Scientist: The target is a YCII-related domain-containing protein from Sphingomonadales.

Target sequence: MKKLFLAGLLCCSLEYLPASAQNTPPKQTAPSTPSAPVALRHLVVLNKQGPNFALASKHRTEMLAHRQIYLDLTKSGEIIASGLLGSSPRVGFVLFRTDVDEQAIRSRLNDDFAIRNGILELEFLYWDIQMGAVGRPDTDTQ

Starting minibinder: PSYLRRLSDPELYDELERLVDEGDSALLLDYFFYYFADDIEAADMDDDEREEVGKIFDYYFEKAANR

Predicted structure:
């Protein structure tokens, strides 16, 4: 028996920490113009079953290329976490860091045989953190 | 998740049936990647074995799509 395997999964382990924040709401007569700080906004992508999902196993090379897109973006640090979201059914969940080039990301992810052929479908979302924080991968070792 | 690795394991097929029944296509696809990705060497398969795994996943992807 020479089977050691680790999860070859899109997801990573989750970490639970209670957030501790000391903020008082500012007293202000607020301007009506929204001024959103982008630093707490994360691009999120859901990977979902498409109408042609049955074709996935017949296009092995293309599905591996699909997976490689996300591996490359994880290696670059643009994806900071990914995994499975929900509870029957689950979907693929991909969390980007706050300072990514969103138009380039959208273009890169949609330039994918699996997406073009309806094997999978993408949903792009914004996650605006209101409490707590998520870490970035350490990128200052260069 | 802990992936079942042997094609002879009846628990693998029970798990794949469960994933289809629950509509868990994301994890079904992860099982597929586990067997076919080059950077995952847990399944040291020859060409005939790869072909058989391919047919197994053809069946389960078809079931998932028709659910």
């Amino acid at each position: 028996m020479k089977k050691l395997f680790l999860a070859g999964l899109l997801c990573c382990s989750l970490e639970y920490l209670p957030a501790s924040a000391q903020n008082t709401p500012p007293k202000q007569t607020a301007p009506s113009t929204p001024s959103a700080p982008v630093a707490l906004r994360h691009l999120v992508v859901l990977n979902k079953q498409g109408p042609n999902f049955a074709l996935a196993s017949k296009h092995r090379t293309e599905m591996l290329a699909h997976r490689q897109i996300y591996l490359d973006l994880t290696k670059s640090g643009e994806i900071i976490a990914s995994g499975l979201l929900g509870s029957s059914p689950r979907v693929g969940f991909v969390l980007f860091r706050t300072d990514v080039d969103e138009q380039a990301i959208r273009s890169r992810l949609n330039d994918d045989f699996a997406i073009r052929n309806g094997i999978l479908e993408l949903e792009f979302l914004y996650w605006d953190i209101q409490m707590g924080a998520v870490g970035r991968p350490d990128t200052d070792t260069q | 998740p802990s992936y079942l690795r042997r094609l002879s394991d009846p628990e693998l097929y029970d798990e794949l049936e469960r994933l289809v029944d629950e509509g868990d296509s994301a994890l079904l696809l992860d099982y597929f990647f586990y067997y076919f990705a080059d950077d995952i060497e847990a399944a040291d398969m020859d060409d005939d074995e790869r072909e058989e795994v391919g047919k197994i996943f053809d069946y389960y992807f078809e079931k998932a799509a028709n659910r």

Colleague: All structures and binding effects here are inferred by computation, not observed.

Scientist: The first round is p.Ser25Ala/p.Leu28Ile/p.Ile40Lys/p.Ala65Gly. The binder's Ser25 hydrogen-bonds to target Gln49 and lies against Phe53, while Leu28 grazes Phe53, Ile40 grazes Arg67 and Ala65 meets Ala54. What happens?

Colleague: It underperforms the start badly in silico, with no reliable pose. Losing the serine hydroxyl may matter, as may putting flexible glycine in a helix.

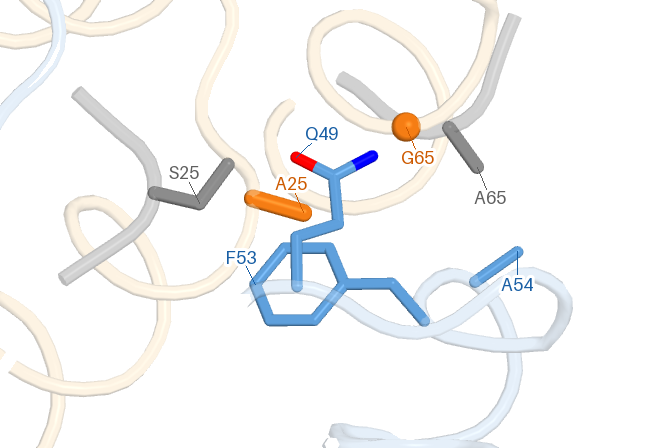
Overlay of p.Ser25Ala/p.Ala65Gly on the earlier pose near Gln49, Phe53 and Ala54, with old side chains gray, new ones orange and target residues blue. Only one of the repeated predictions is pictured each time, with dashes for its possible hydrogen bonds; the description keeps to bonds found in a majority of the models.

Scientist: And p.Tyr3Phe/p.Phe61Ala? Tyr3 has no stable contact, while Phe61 covers target Phe53, Ala54, Ala56 and Ser57.

Colleague: That also greatly underperforms in silico. The binder shifts and Ala61 reaches only Phe53, so a methyl group probably cannot fill the ring's space.

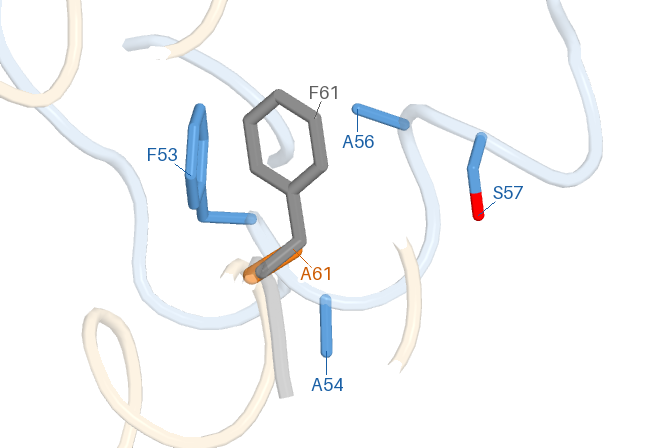
Shown is p.Phe61Ala with target Phe53, Ala54, Ala56 and Ser57.

Scientist: Next is p.Pro1Met/p.Asp21Glu/p.Phe33Leu/p.Ile40Thr. Phe33 rests on target Met63, Leu64 and Arg67, Ile40 brushes Arg67, and the others lack steady partners.

Colleague: This outperforms the start in silico and becomes the current lead. Leu33 keeps the same partners, and the binder's Phe36 gains target Leu64, though Ala26 loses Val91. Leucine may make room for its neighbor, but no replacement can be credited alone.

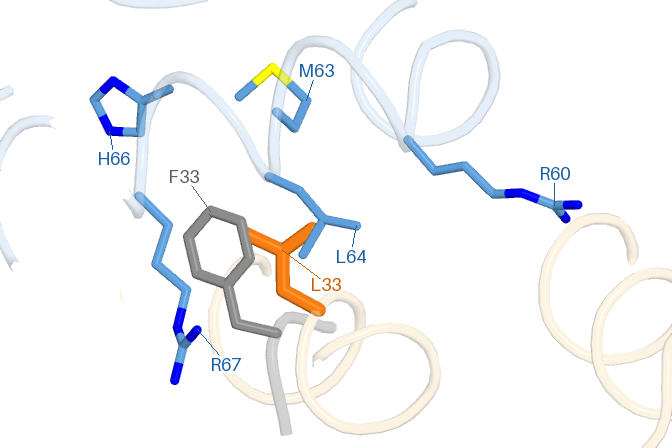
Target Arg60, Met63, Leu64, His66 and Arg67 surround p.Phe33Leu.

Scientist: What about p.Gly23Asn/p.Phe36Trp? Gly23, in a loop, skims target Pro89 and Arg90; Phe36 leans on Arg60 and Leu64.

Colleague: In silico, it underperforms the current lead. Asn23 settles against Pro89, but Trp36 hardly reaches Arg60, and the binder's Asp39 loses its salt bridge to target Arg67. Tryptophan may be too bulky here.

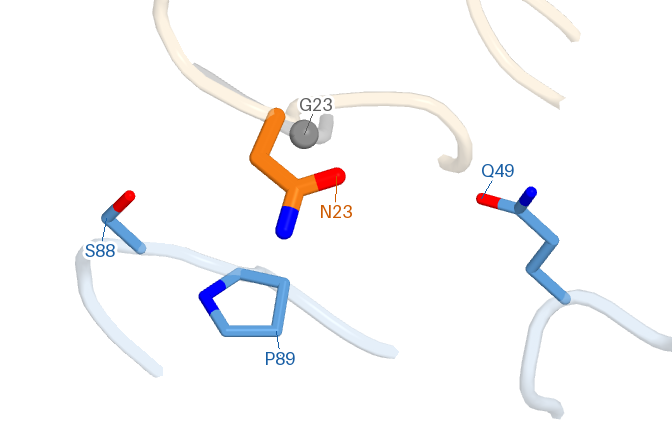
Here p.Gly23Asn appears with target Gln49, Ser88 and Pro89.

Scientist: Consider p.Phe36Tyr/p.Glu51Gln/p.Asp58Ser/p.Glu62Tyr. Besides Phe36's contacts, Asp58 hydrogen-bonds to target Ser57 and pairs with Lys58. Glu51 grazes Arg60, and Glu62 grazes Ala54.

Colleague: It underperforms by a wide margin in silico. The pose moves, Tyr36 keeps only Arg60, and Ser58 makes neither polar bond. Removing acidic groups beside this basic target helix plausibly contributes.

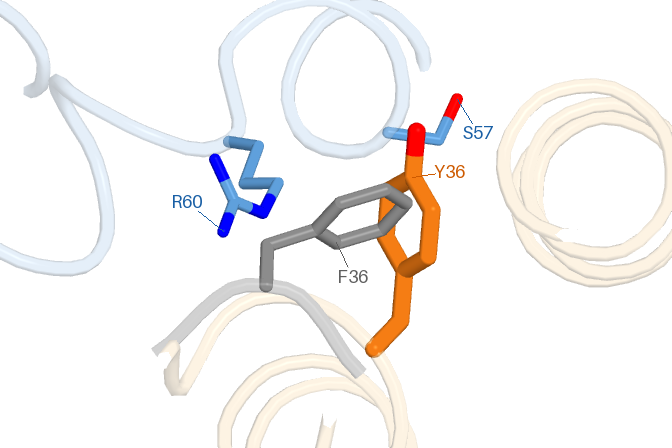
The old binder is laid onto the new pose to show p.Phe36Tyr near target Ser57 and Arg60.

Scientist: And p.Phe36Tyr/p.Phe61Gln, changing the rings against target Arg60 and Leu64 and against the Phe53 patch?

Colleague: The pair heavily underperforms in silico, and its placement is uncertain. Both replacements add polar groups where nonpolar packing seems preferred.

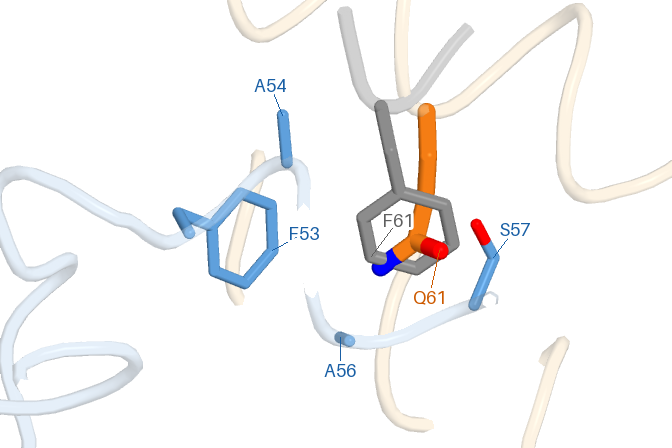
This view shows p.Phe61Gln with target Phe53, Ala54, Ala56 and Ser57.

Scientist: Then p.Leu29Lys/p.Glu51Lys/p.Phe57Leu/p.Phe61Ser? Leu29 sits against target Met63 and Leu120, and Phe61 on the Phe53 patch. Glu51 and Phe57 lightly touch Arg60 and Ser57, respectively.

Colleague: It drastically underperforms in silico, without a dependable pose. Burying lysine among hydrophobic residues is probably costly, and serine offers little of the ring's surface.

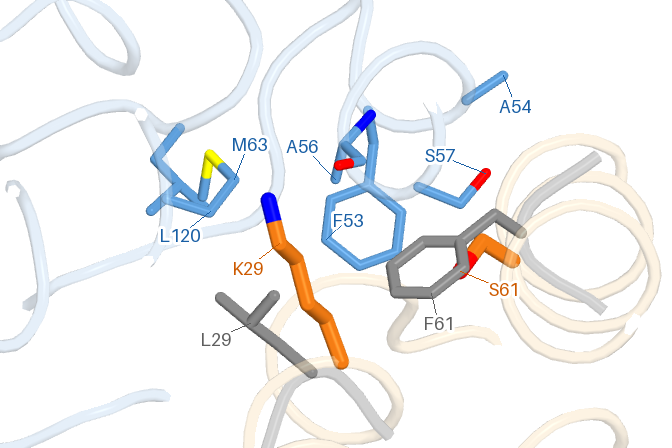
Overlaid on the earlier pose, p.Phe61Ser/p.Leu29Lys appears with target Phe53, Ala54, Ala56, Ser57, Met63 and Leu120.

Scientist: How does p.Tyr60Met/p.Ala64Gln fare? Tyr60 has no lasting contact. Ala64 touches target Phe53 and makes a backbone hydrogen bond with Gln49.

Colleague: It outperforms the current lead in silico and replaces it. The pose shifts, with Gln64 keeping Phe53 but not that bond. The binder's Phe32 gains target Ala56 and Met63, while Leu33 and Phe36 lose Leu64 and Asp24 packs less against Arg90. These mixed changes don't clearly explain the gain.

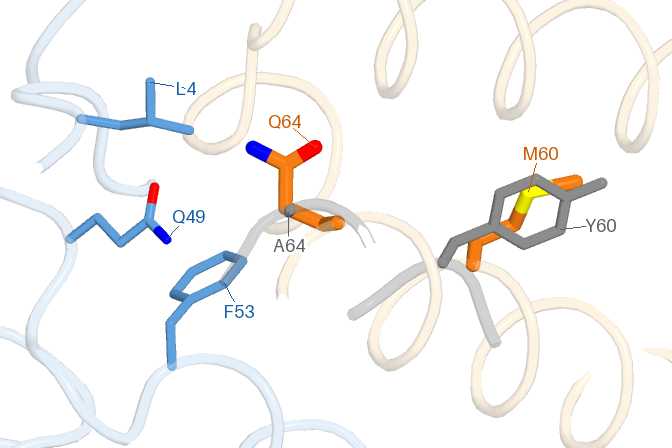
Target Leu4, Gln49 and Phe53 are drawn with p.Ala64Gln/p.Tyr60Met.

Scientist: What of p.Leu27Gln/p.Gly54Trp? Leu27 contacts target Leu84, and Gly54 just reaches Arg60.

Colleague: It roughly ties in silico, so the current lead stays. Gln27 retains Leu84 and hydrogen-bonds to Arg90, and Trp54 bonds to the Ser57 backbone. The binder's Phe32 loses Ala56 and Met63, perhaps canceling those gains.

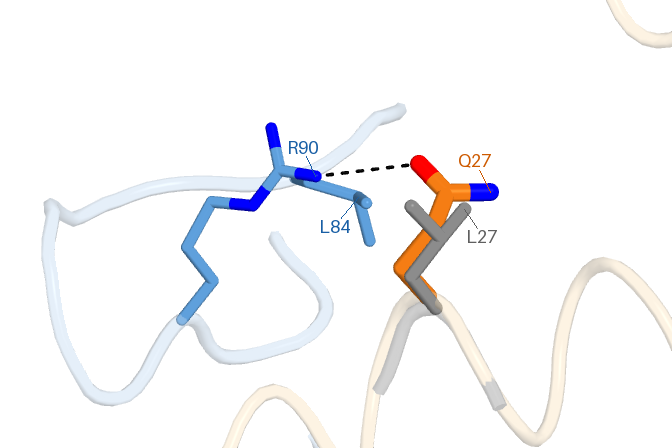
Shown is p.Leu27Gln with target Leu84 and Arg90.

Scientist: Now p.Leu27Phe/p.Leu33Val/p.Ala37Gly/p.Phe61Tyr. Leu27 meets target Leu84, Leu33 meets Leu10, Met63 and Arg67, Ala37 skims Leu64 and Arg67, and Phe61 covers its usual patch.

Colleague: In silico this underperforms severely, with no convincing pose. Valine and glycine shorten side chains while the others add bulk, so several misfits are possible.

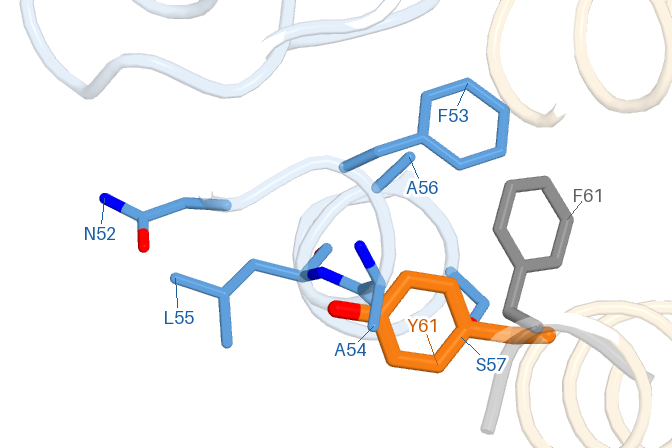
Laid onto the earlier pose, p.Phe61Tyr appears with target residues Asn52 through Ser57.

Scientist: And p.Ala26Lys/p.Leu33Tyr? Ala26 currently touches target Leu84, and Leu33 lies against Leu10, Met63 and Arg67.

Colleague: It underperforms sharply in silico, despite new hydrogen bonds from Lys26 to Asn47 and from Tyr33 to the Met63 backbone. The pose moves, and the binder's Phe32 loses Ala56 and Met63. Larger side chains may unseat the helix, and Lys26 brings positive charge against target Arg90.

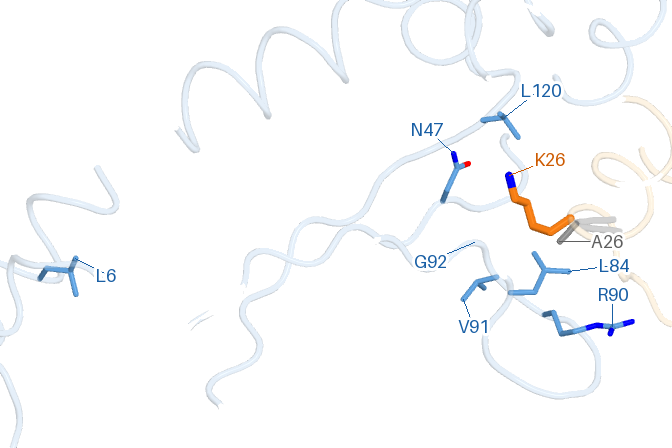
Target Leu6, Asn47, Leu84, Arg90, Val91, Gly92 and Leu120 surround p.Ala26Lys.

Scientist: Take p.Leu29Val/p.Phe57Ala. Leu29 now nestles among target Phe53, Met63 and Leu120, while Phe57 only brushes Ser57.

Colleague: The variant strongly underperforms in silico and has no trustworthy pose. Valine may be too short and suits helices less well, though losing Phe57 could also weaken the binder's fold.

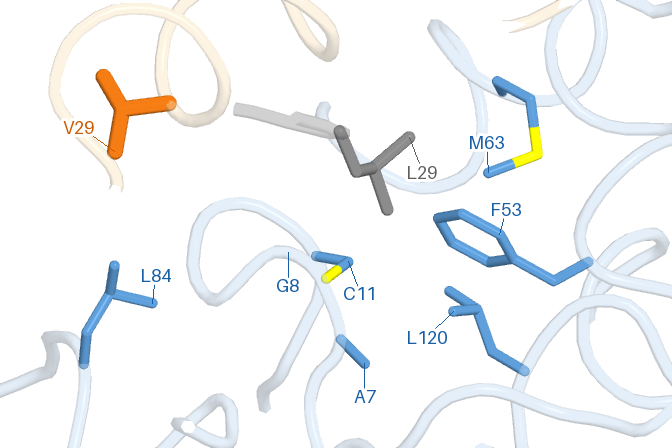
On the earlier pose, p.Leu29Val is overlaid near target residues including Phe53, Met63, Leu84 and Leu120.

Scientist: What about p.Tyr3Phe/p.Phe36Trp/p.Tyr59Glu/p.Tyr60Met's successor p.Met60Leu, all together? Tyr3 grazes target Leu84, Phe36 rests on Arg60, and Tyr59 and Met60 have no regular partners.

Colleague: That underperforms greatly in silico. The binder shifts, Trp36 makes a backbone hydrogen bond with Arg60, and Asp39 loses target Arg67. That bridge breaks in both tryptophan variants, again suggesting excess bulk.

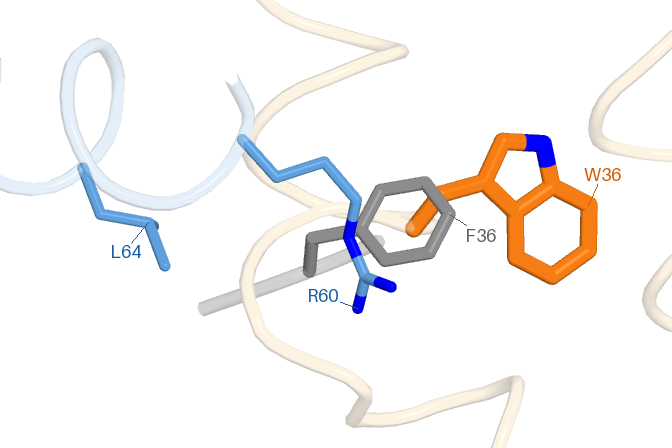
Here p.Phe36Trp appears with target Arg60 and Leu64.

Scientist: Next, p.Leu29Val/p.Asp39His/p.Phe57Leu/p.Asp58Tyr. Leu29 fills its hydrophobic site, Asp39 pairs with target Arg67, and Phe57 brushes Ser57, to which Asp58 hydrogen-bonds.

Colleague: In silico, it massively underperforms, leaving the pose unresolved. Shortening Leu29 and removing the carboxylates could each contribute.

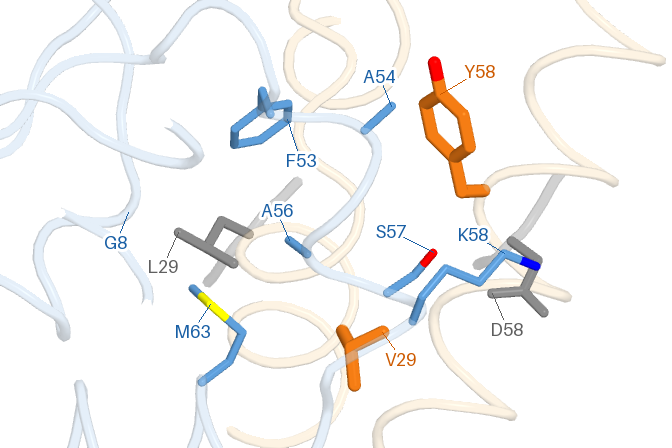
Overlaid on the earlier pose, p.Leu29Val/p.Asp58Tyr appears with target residues including Phe53, Ser57, Lys58 and Met63.

Scientist: And p.Leu28Val/p.Asp39Asn? Leu28 skims target Phe53, and Asp39 forms the salt bridge with Arg67.

Colleague: This underperforms by far in silico, again without a credible pose. Asparagine has aspartate's shape but no charge, hinting that the bridge matters, although valine may also disturb the helix.

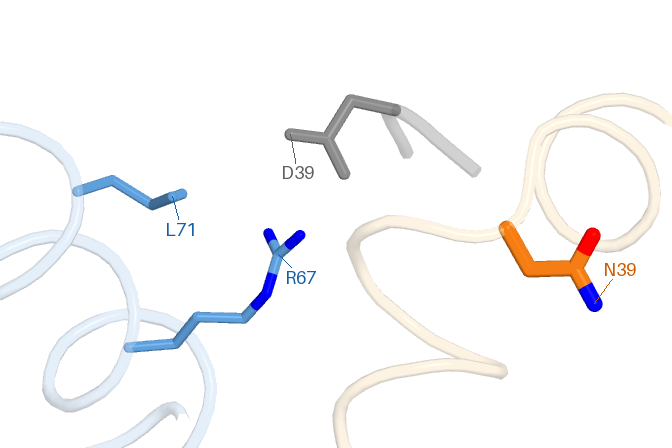
Target Arg67 and Leu71 are drawn with p.Asp39Asn, overlaid on the earlier pose.

Scientist: How about p.Glu22Ser/p.Asp58Ala/p.Phe61Tyr/p.Gln64Leu? Glu22 has a backbone hydrogen bond with target Ser88, Asp58 bonds to Ser57, and Phe61 and Gln64 both contact Phe53.

Colleague: It underperforms badly in silico, and no clear pose emerges. Alanine cannot replace Asp58's side-chain bonding, and tyrosine's hydroxyl may fit poorly, but the causes are entangled.

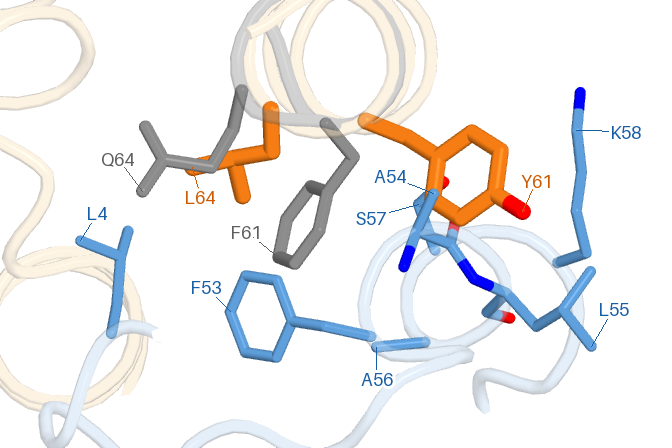
Laid onto the earlier pose, p.Phe61Tyr/p.Gln64Leu appears with target Leu4 and Phe53 through Lys58.

Scientist: Then p.Leu33Glu/p.Phe61Tyr, where Leu33 touches target Leu10, Met63 and Arg67, and Phe61 the Phe53 patch?

Colleague: Those replacements heavily underperform in silico, with no secure placement. Glutamate might seem suited to Arg67, but this position probably needs nonpolar contact with Met63. Tyr61 remains a suspect too.

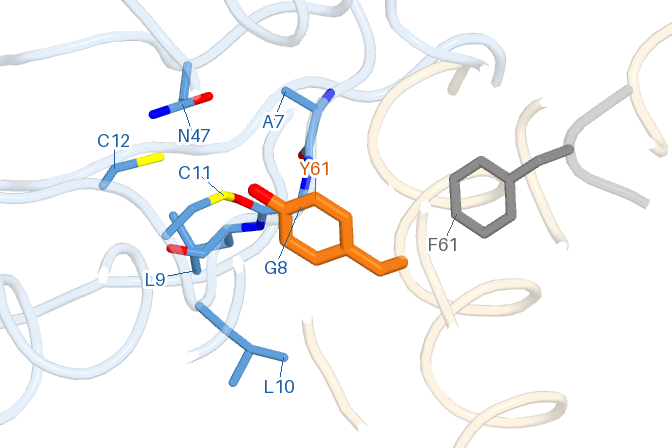
On the earlier pose, p.Phe61Tyr is overlaid with target Ala7 through Cys12 and Asn47.

Scientist: And p.Asp9Pro/p.Phe36Ile? Asp9 has no steady target contact, and Phe36 leans on target Arg60.

Colleague: It outperforms the current lead in silico and takes over. Ile36 contacts both Arg60 and Leu64, and the binder's Asp24 regains packing against Arg90, though Phe32 loses Arg60. A compact hydrophobe may fit better than a ring, but Pro9 could also contribute.

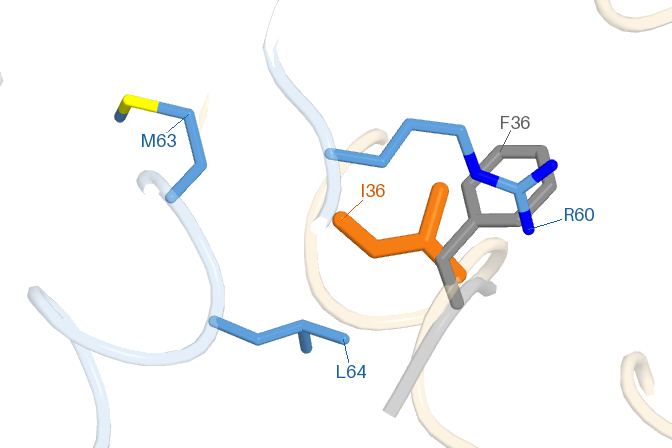
Shown is p.Phe36Ile with target Arg60, Met63 and Leu64.

Scientist: Which design is best overall?

Colleague: That one, which carries the replacements from rounds three, eight and eighteen. It far outperforms the start in silico, with a confidently predicted interface.

Final sequence: MSYLRRLSPPELYDELERLVEEGDSALLLDYFLYYIADDTEAADMDDDEREEVGKIFDYMFEKQANR

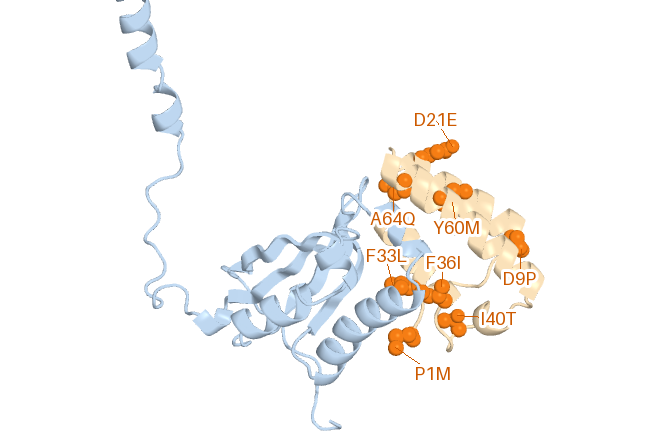
The whole final complex shows the target in pale blue, the binder in pale orange and side chains differing from the start as orange spheres.

Scientist: So what does this target want from a binder?

Colleague: The predictions favor a hydrophobic center, with the binder's Leu29 against target Met63 and Leu120, Phe32 against Ala56, Ser57 and Met63, and Phe61 against Phe53, Ala56 and Ser57. Medium aliphatic side chains suit positions 33 and 36, along the target helix from Arg60 to Arg67.

Around that center, they favor acids facing basic residues: the binder's Asp24, Asp39 and Asp58 pair with target Arg90, Arg67 and Lys58. The binder's Ser25 and Gln64 sit against target Gln49 and Phe53, with Gln64 hydrogen-bonding to Gln49 in the final model.

They argue against replacing Phe61, shortening or charging Leu29, putting tyrosine or tryptophan at 36, or neutralizing Asp39 or Asp58, although every replacement comes with others. Extra hydrogen bonds alone do not ensure better predicted binding when existing packing is lost.